The target is a DUF2384 domain-containing protein from Azospirillum palustre, possibly a single domain of it.

Target sequence: MDDMVTTDRLAAMSSAEAQSLVDRLVAGRPVLAQALSVMPIQSPHMRYQWLVTSDTVIPGDITPLEAADRHDPTLDEVIVDLARGHGAD

Starting nanobody, numbered sequentially along the chain: QVQLQESGGGLVQSGGSLRLSCAASRNISSFVAIGWYRQAPGNQRELVASIISRRLKEYVDSVKGRFTISRDIAENTVYLQMNSLNPEDTAVYYCKGIKKELFDKYEYWGKGTQVTVSS

Predicted starting complex, target first:
């Protein structure tokens, strides 16, 4: 089963379809469920995009999804902090 | 806006120690990453040490075992303890903080403090 989609396919999805995609990626990955619970953005399209976009703050310049699969408590803390976020001063 | 100010630089003999401080004007916990970079003349600014989130620490290989990064949230201050200094550590040391909001990154830099290690 392929839970990865292109940017164009994602943009064409309804909110219900995108939410189902996000739910499948989060299943079995408790740290991602925690991250999404503190994320101020509810859009499933933006949540999917966040999960699959690499981030230079994460060691190795990997995605939150990839970081969760490392099963590293220290990376888990980074994922949750990035999801919570803080804007410019 | 938040300001970062370094202190503790100076001239020290090879083998000596220095402790750098970076005081933030407010809320150091809002940085997803905060740490130290250095730039020697003619070189690019390079990472020295960083705290990511609460406790993930990264160091450039050349300082591992000699430098220790730490922070005091109550004092809004990050420290770099530098031991066993050698002339190759001579550089301007900058404090850098990173804030992230989803896809937006915000970088904050101090003005730098000179560290000079004599032989």

All structures, and every gain, loss or lack of effect described here, are computed estimates rather than measurements.

Trial 1 makes the changes L56→R, K99→F and F103→W in the starting nanobody, the initial baseline. In CDR2, L56 rests against target P59 and T74. In CDR3, K99 forms a salt bridge with target D89, and F103 lies against target Q49, W50 and T53. The binder bearing these changes is predicted to engage the target far less tightly than the baseline does. No reliable binding pose emerges. Losing the salt bridge, placing a charge against proline and enlarging the ring could each contribute.

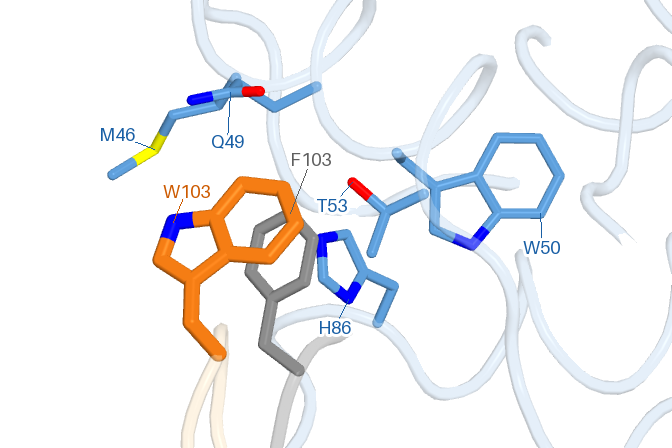
F103→W beside target M46, Q49, W50, T53 and H86, with the old side chain in gray, the new one in orange and target residues in blue. These views use one predicted model apiece and draw its polar contacts as dashes; the text counts only contacts that most of the models share.

Trial 2 combines S30→Y, K99→S and Y106→N. S30, in CDR1, touches target H86, K99 pairs with target D89, and Y106, in CDR3, covers target G87 and A88. The predicted effect is a much looser hold on the target. The binder's placement is again uncertain. Both trials so far remove the positive charge facing D89, a possible shared cause, although neither tests it alone.

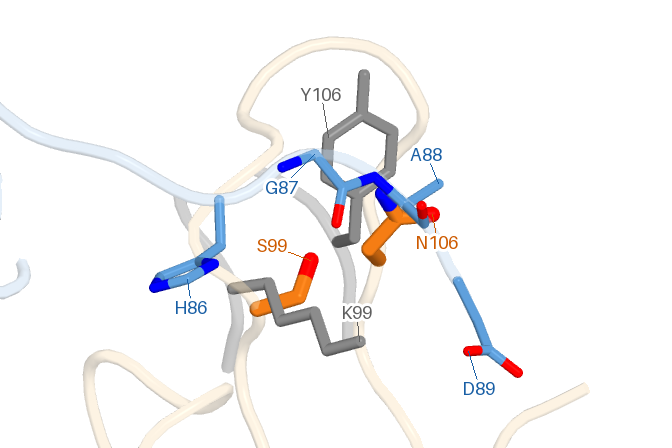
Y106→N and K99→S, laid onto the baseline pose, near target H86, G87, A88 and D89.

Trial 3 introduces S53→G, E58→Q and L102→G. In CDR2, S53 touches target V78 and hydrogen-bonds to target D81, while E58 lies against target P59. L102, in CDR3, meets target M39 and I41. Computed affinity falls sharply, and no dependable pose is found. The glycines remove a hydroxyl and a hydrophobic side chain, and may also make both loops more flexible.

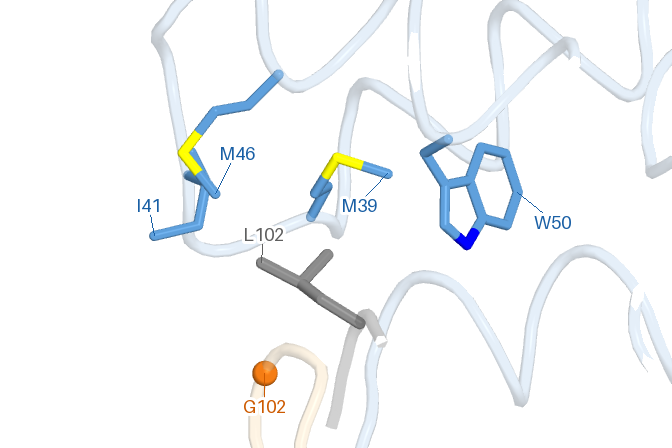
L102→G, laid onto the baseline pose, near target M39, I41, M46 and W50.

Trial 4 pairs E58→Q with the CDR3 changes E101→R and Y106→W. The original residues contact target P59, G87, and G87 with A88, respectively. Should these changes be adopted, the target is expected to be held more tightly. Q58 stays on P59, R101 reaches target P40 as well as G87, and W106 still covers G87 and A88. Binder K100 also gains packing against target D55. Removing negative charge may suit this acidic target, and tryptophan offers a broader face to its small loop residues, but this trial cannot divide the credit. All three changes enter the baseline.

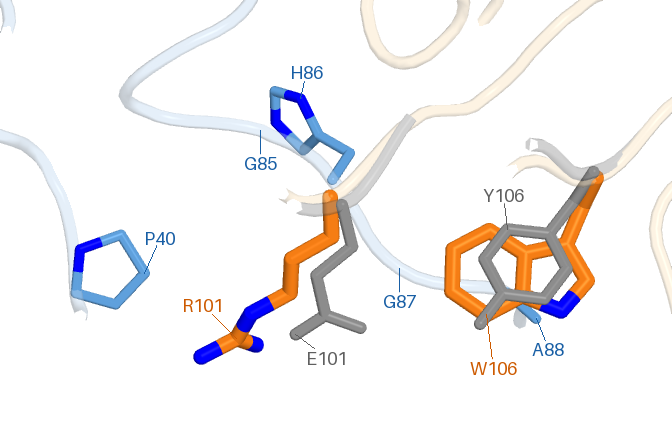
Y106→W and E101→R near target P40, G85, H86, G87 and A88.

Trial 5 tests W106→Q, replacing the ring that covers target G87 and A88. In the prediction, the variant behaves as a severely compromised binder. Q106 makes no lasting contact, and binder S30 leaves target H86, although binder V32 picks up H86 and L102 reaches target W50. Glycine and alanine leave the backbone exposed, and a flat ring probably covers it better than a flexible polar chain can.

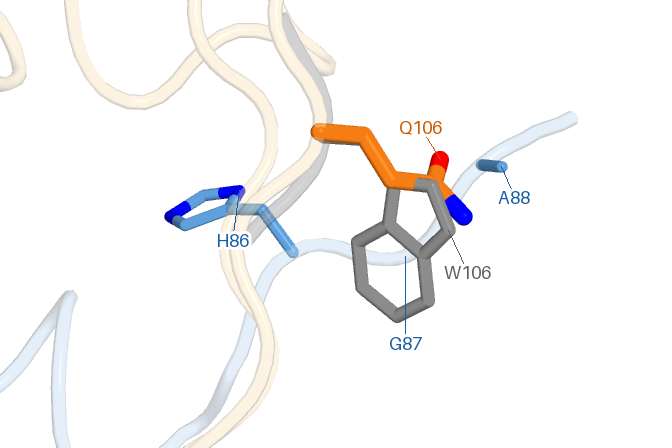
W106→Q near target H86, G87 and A88.

Trial 6 makes the single change R101→I, where the arginine spans target P40 and G87. The variant should, by prediction, bind less tightly than the baseline. I101 touches target G85 instead. Among other rearrangements, binder R26 loses a salt bridge to target D89, and V32 replaces S30 against target H86. A short, branched side chain probably lacks arginine's reach, and the lost charge may matter too.

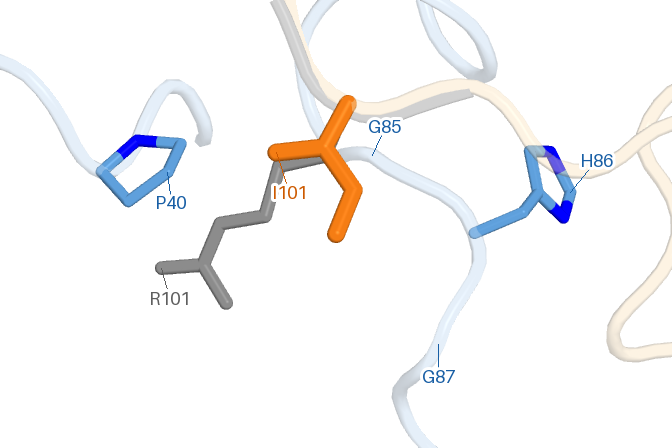
R101→I near target P40, G85, H86 and G87.

Trial 7 examines K100→S in CDR3. The lysine lies against target D55, V57 and L82, forms a salt bridge with D55, and shares a backbone hydrogen bond with target H86. The binder bearing K100→S is predicted to engage the target more tightly than the baseline does. S100 keeps only the backbone bond, and binder F103 loses touch with target M46, but binder K105 takes over the D55 salt bridge and the V57 contact. The small serine apparently makes room for a neighboring lysine that may be better placed for this role. S100 joins the baseline.

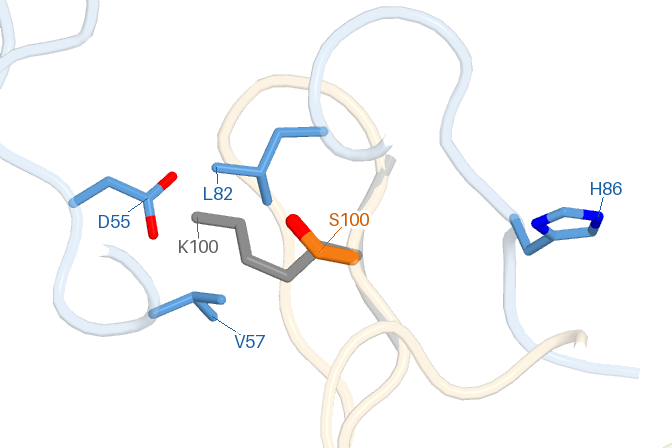
K100→S near target D55, V57, L82 and H86.

Trial 8 combines R55→S, L56→M and F103→Y. R55, in CDR2, forms a salt bridge with target E77, L56 touches target P59 and T74, and F103 rests on target Q49 and W50. The modelled hold on the target becomes much looser. S55 retains a hydrogen bond to E77, M56 extends to target L75, and Y103 adds hydrogen bonds to the backbone of target M46 and W50. However, binder L102 loses target I41, W106 loses G87, and S30 loses H86. The new contacts seem unable to offset these losses and the missing salt bridge.

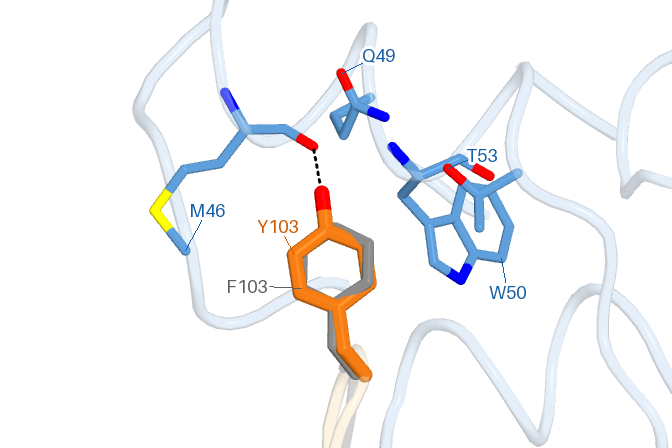
F103→Y near target M46, Q49, W50 and T53.

Trial 9 introduces S53→R, S100→D and L102→I. S53 sits against target V78 and D81 and hydrogen-bonds to the latter, S100 bonds to the backbone of target H86, and L102 meets target M39 and I41. Predicted affinity drops steeply, with no trustworthy pose. Arginine may be too large for position 53, and aspartate at 100 may be repelled by target D55, but the effects cannot be separated.

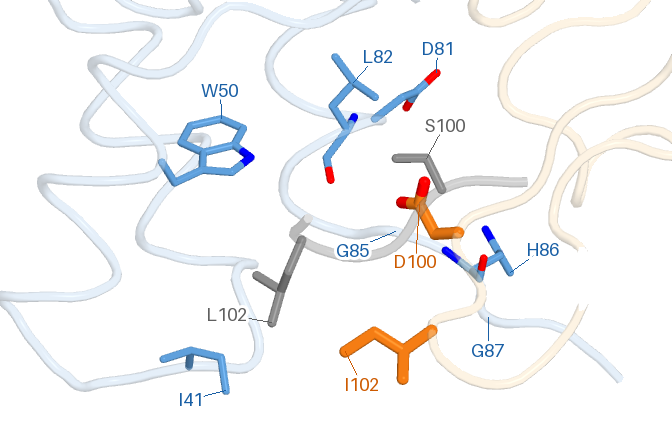
S100→D and L102→I, laid onto the baseline pose, near target I41, W50, D81, L82, G85, H86 and G87.

Trial 10 applies I52→V, R101→K and L102→A. I52, in CDR2, bridges target P59 and V78, R101 touches target G87, and L102 contacts target M39 and I41. With these changes adopted, the target is expected to be held far more weakly. V52 keeps only V78, A102 keeps only I41, and K101 merely grazes target H86. Binder Q58 also comes away from P59. Each side chain is smaller than before, so reduced surface coverage is a likely cause.

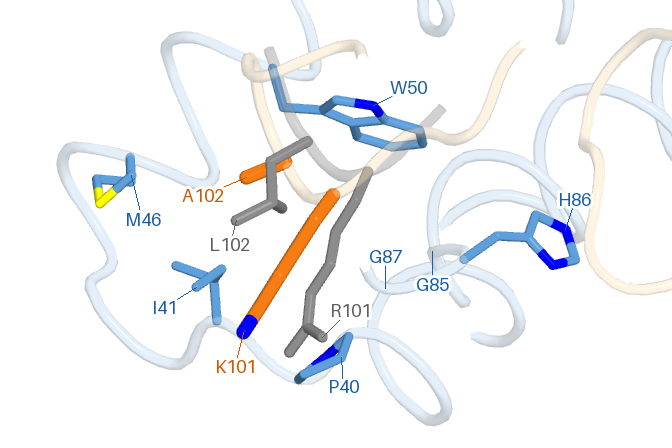
L102→A and R101→K near target P40, I41, M46, W50, G85, H86 and G87.

Trial 11 tests W106→Y, which returns the residue covering target G87 and A88 to its starting identity. The variant behaves as a weaker binder in the prediction. Tyrosine reached this loop in the starting design but makes no stable contact here. Binder S30, R101 and L102 also lose target H86, G87 and I41, respectively, though R54 gains a salt bridge with target E77. Tryptophan's larger ring probably helps seat CDR3, which suggests that it contributed to the gain in trial 4.

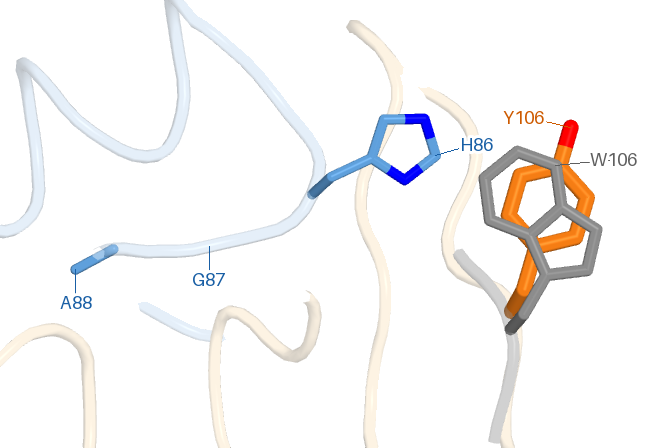
W106→Y near target H86, G87 and A88.

Trial 12 makes the changes S30→L, V32→L and L56→Y. In CDR1, S30 touches target H86 and V32 meets target V57 and L82, while L56 rests on target P59 and T74. The variant is predicted to bind far less tightly than the baseline. L30 only brushes H86 and G87, whereas L32 adds target D81 and H86, and Y56 adds target L75 and V78. Binder R101 and W106 both lose their packing on the target's G87–A88 segment. The extra bulk may gain local contact at the cost of displacing CDR3.

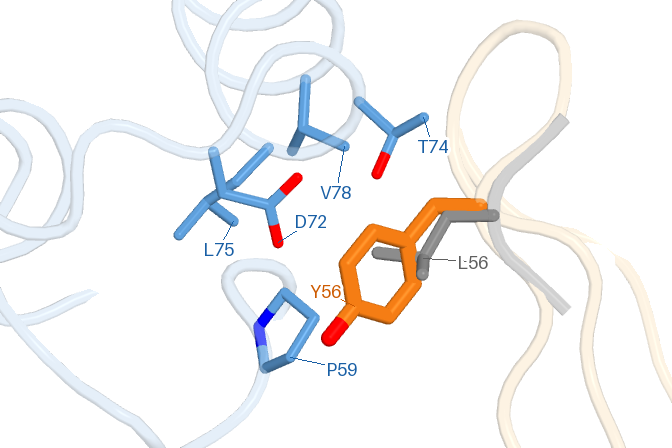
L56→Y near target P59, D72, T74, L75 and V78.

Trial 13 combines S53→G, S100→Y and W106→Y. The baseline residues contact target V78 and D81, the H86 backbone, and G87 and A88, respectively. The computed effect is a much looser hold. The binder shifts position, with G53 scarcely reaching D81 and Y106 making no persistent contact. Y100 hydrogen-bonds to target D55 and touches L82 and H86, but the backbone bond is gone, and binder S30, V32 and Q58 lose contacts. W106→Y is unfavorable alone, and the other changes probably add to the disruption.

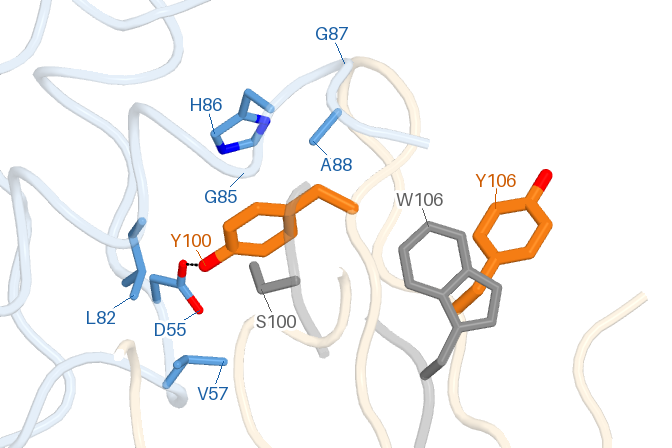
S100→Y and W106→Y near target D55, V57, L82, G85, H86, G87 and A88.

Trial 14 examines S53→K alone, replacing the serine that nestles against target V78 and hydrogen-bonds to target D81. Predicted affinity is far lower, and the binder has no well-defined pose. Lysine might seem a good partner for nearby target E77 and D81, but the space against this helix is probably too narrow for it.

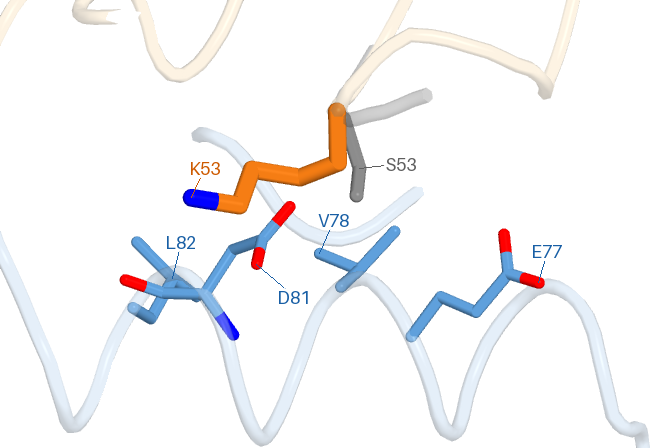
S53→K, laid onto the baseline pose, near target E77, V78, D81 and L82.

Trial 15 tries S53→N at the same site, facing target V78 and D81. Should this change be adopted, the modelled target is held much more weakly. Again no reliable pose is obtained. Asparagine can donate a hydrogen bond and is only modestly larger, so the site appears to need both serine's size and its hydroxyl geometry. This also fits the variants containing glycine or arginine here.

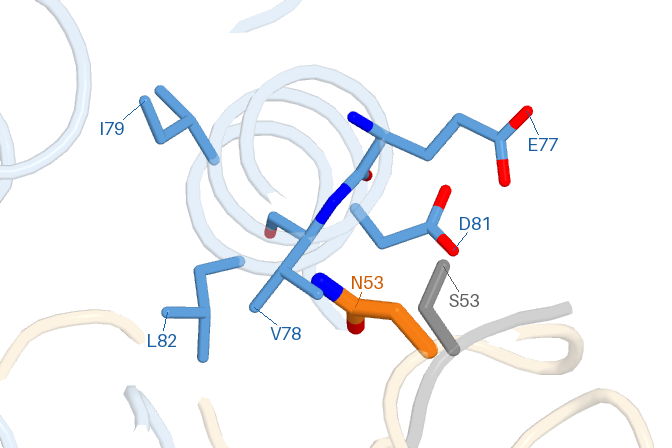
S53→N, laid onto the baseline pose, near target E77, V78, I79, D81 and L82.

Trial 16 makes the change D104→S at a CDR3 residue with no lasting target contact. The variant behaves as a binder roughly equivalent to the baseline in predicted affinity. S104 likewise stays clear of the target, and framework residue V2 gains packing against target D89. Removing a negative charge probably matters little this far from the target surface. The baseline keeps D104.

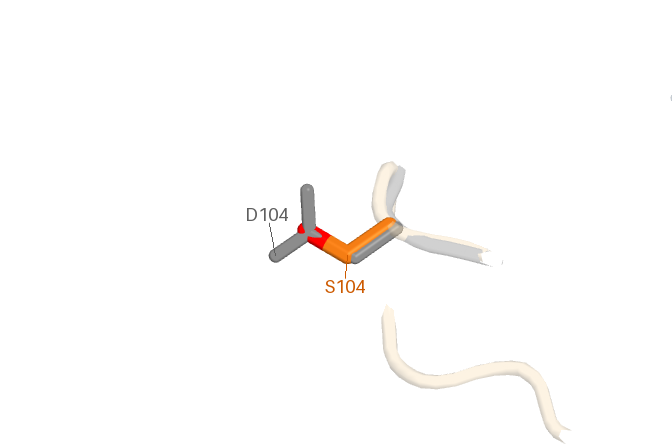
D104→S, with no target residue close enough to be drawn.

Trial 17 introduces S30→G, S100→G and R101→P. S30 touches target H86, S100 bonds to its backbone, and R101 lies on target G87. The variant is expected to bind far less tightly than the baseline. Its placement cannot be determined with confidence. A flexible glycine next to a rigid proline may distort the stretch of CDR3 that pairs with H86, though no change is isolated.

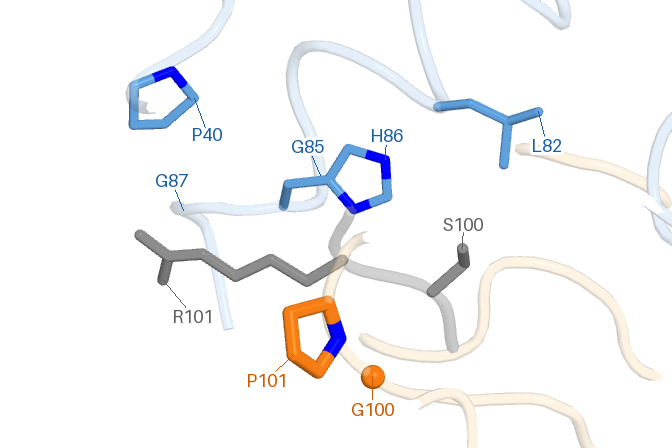
R101→P and S100→G, laid onto the baseline pose, near target P40, L82, G85, H86 and G87.

The best design overall comes from trial 7 and carries E58→Q, K100→S, E101→R and Y106→W. It is predicted to bind more tightly than the starting nanobody, with a confidently modelled interface.

Final sequence: QVQLQESGGGLVQSGGSLRLSCAASRNISSFVAIGWYRQAPGNQRELVASIISRRLKQYVDSVKGRFTISRDIAENTVYLQMNSLNPEDTAVYYCKGIKSRLFDKWEYWGKGTQVTVSS

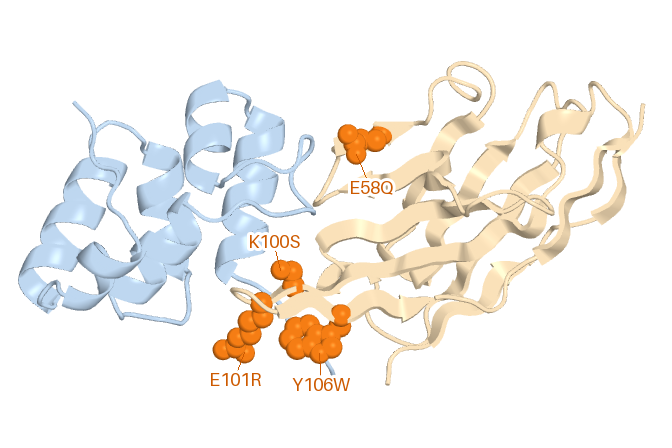
The final complex, with the target in pale blue, the binder in pale orange and side chains that differ from the start as orange spheres.

The predictions favor a binder that covers the target's H86–D89 loop while fitting closely against the helix bearing E77, V78 and D81. Single changes give the clearest guidance. Binder position 53 favors serine against target V78 and D81, and position 106 favors tryptophan over tyrosine or glutamine on target G87 and A88. At 101, arginine is preferred to isoleucine. At 100, serine preserves the backbone bond to target H86 while K105 pairs with target D55. Position 104 tolerates serine.

Evidence for the remaining positions comes from contacts and combined changes, so it is less certain. It favors positive charges at binder 55 and 99, facing target E77 and D89, and compact residues at 30 and 32. It also supports keeping hydrophobic I52 and L56 around target P59, L102 on target M39 and I41, and F103 on target Q49 and W50. The predictions argue against enlarging position 53, shrinking position 106, placing glycine or proline at contact positions, and adding bulk that draws CDR3 away from the target's G87–A88 segment.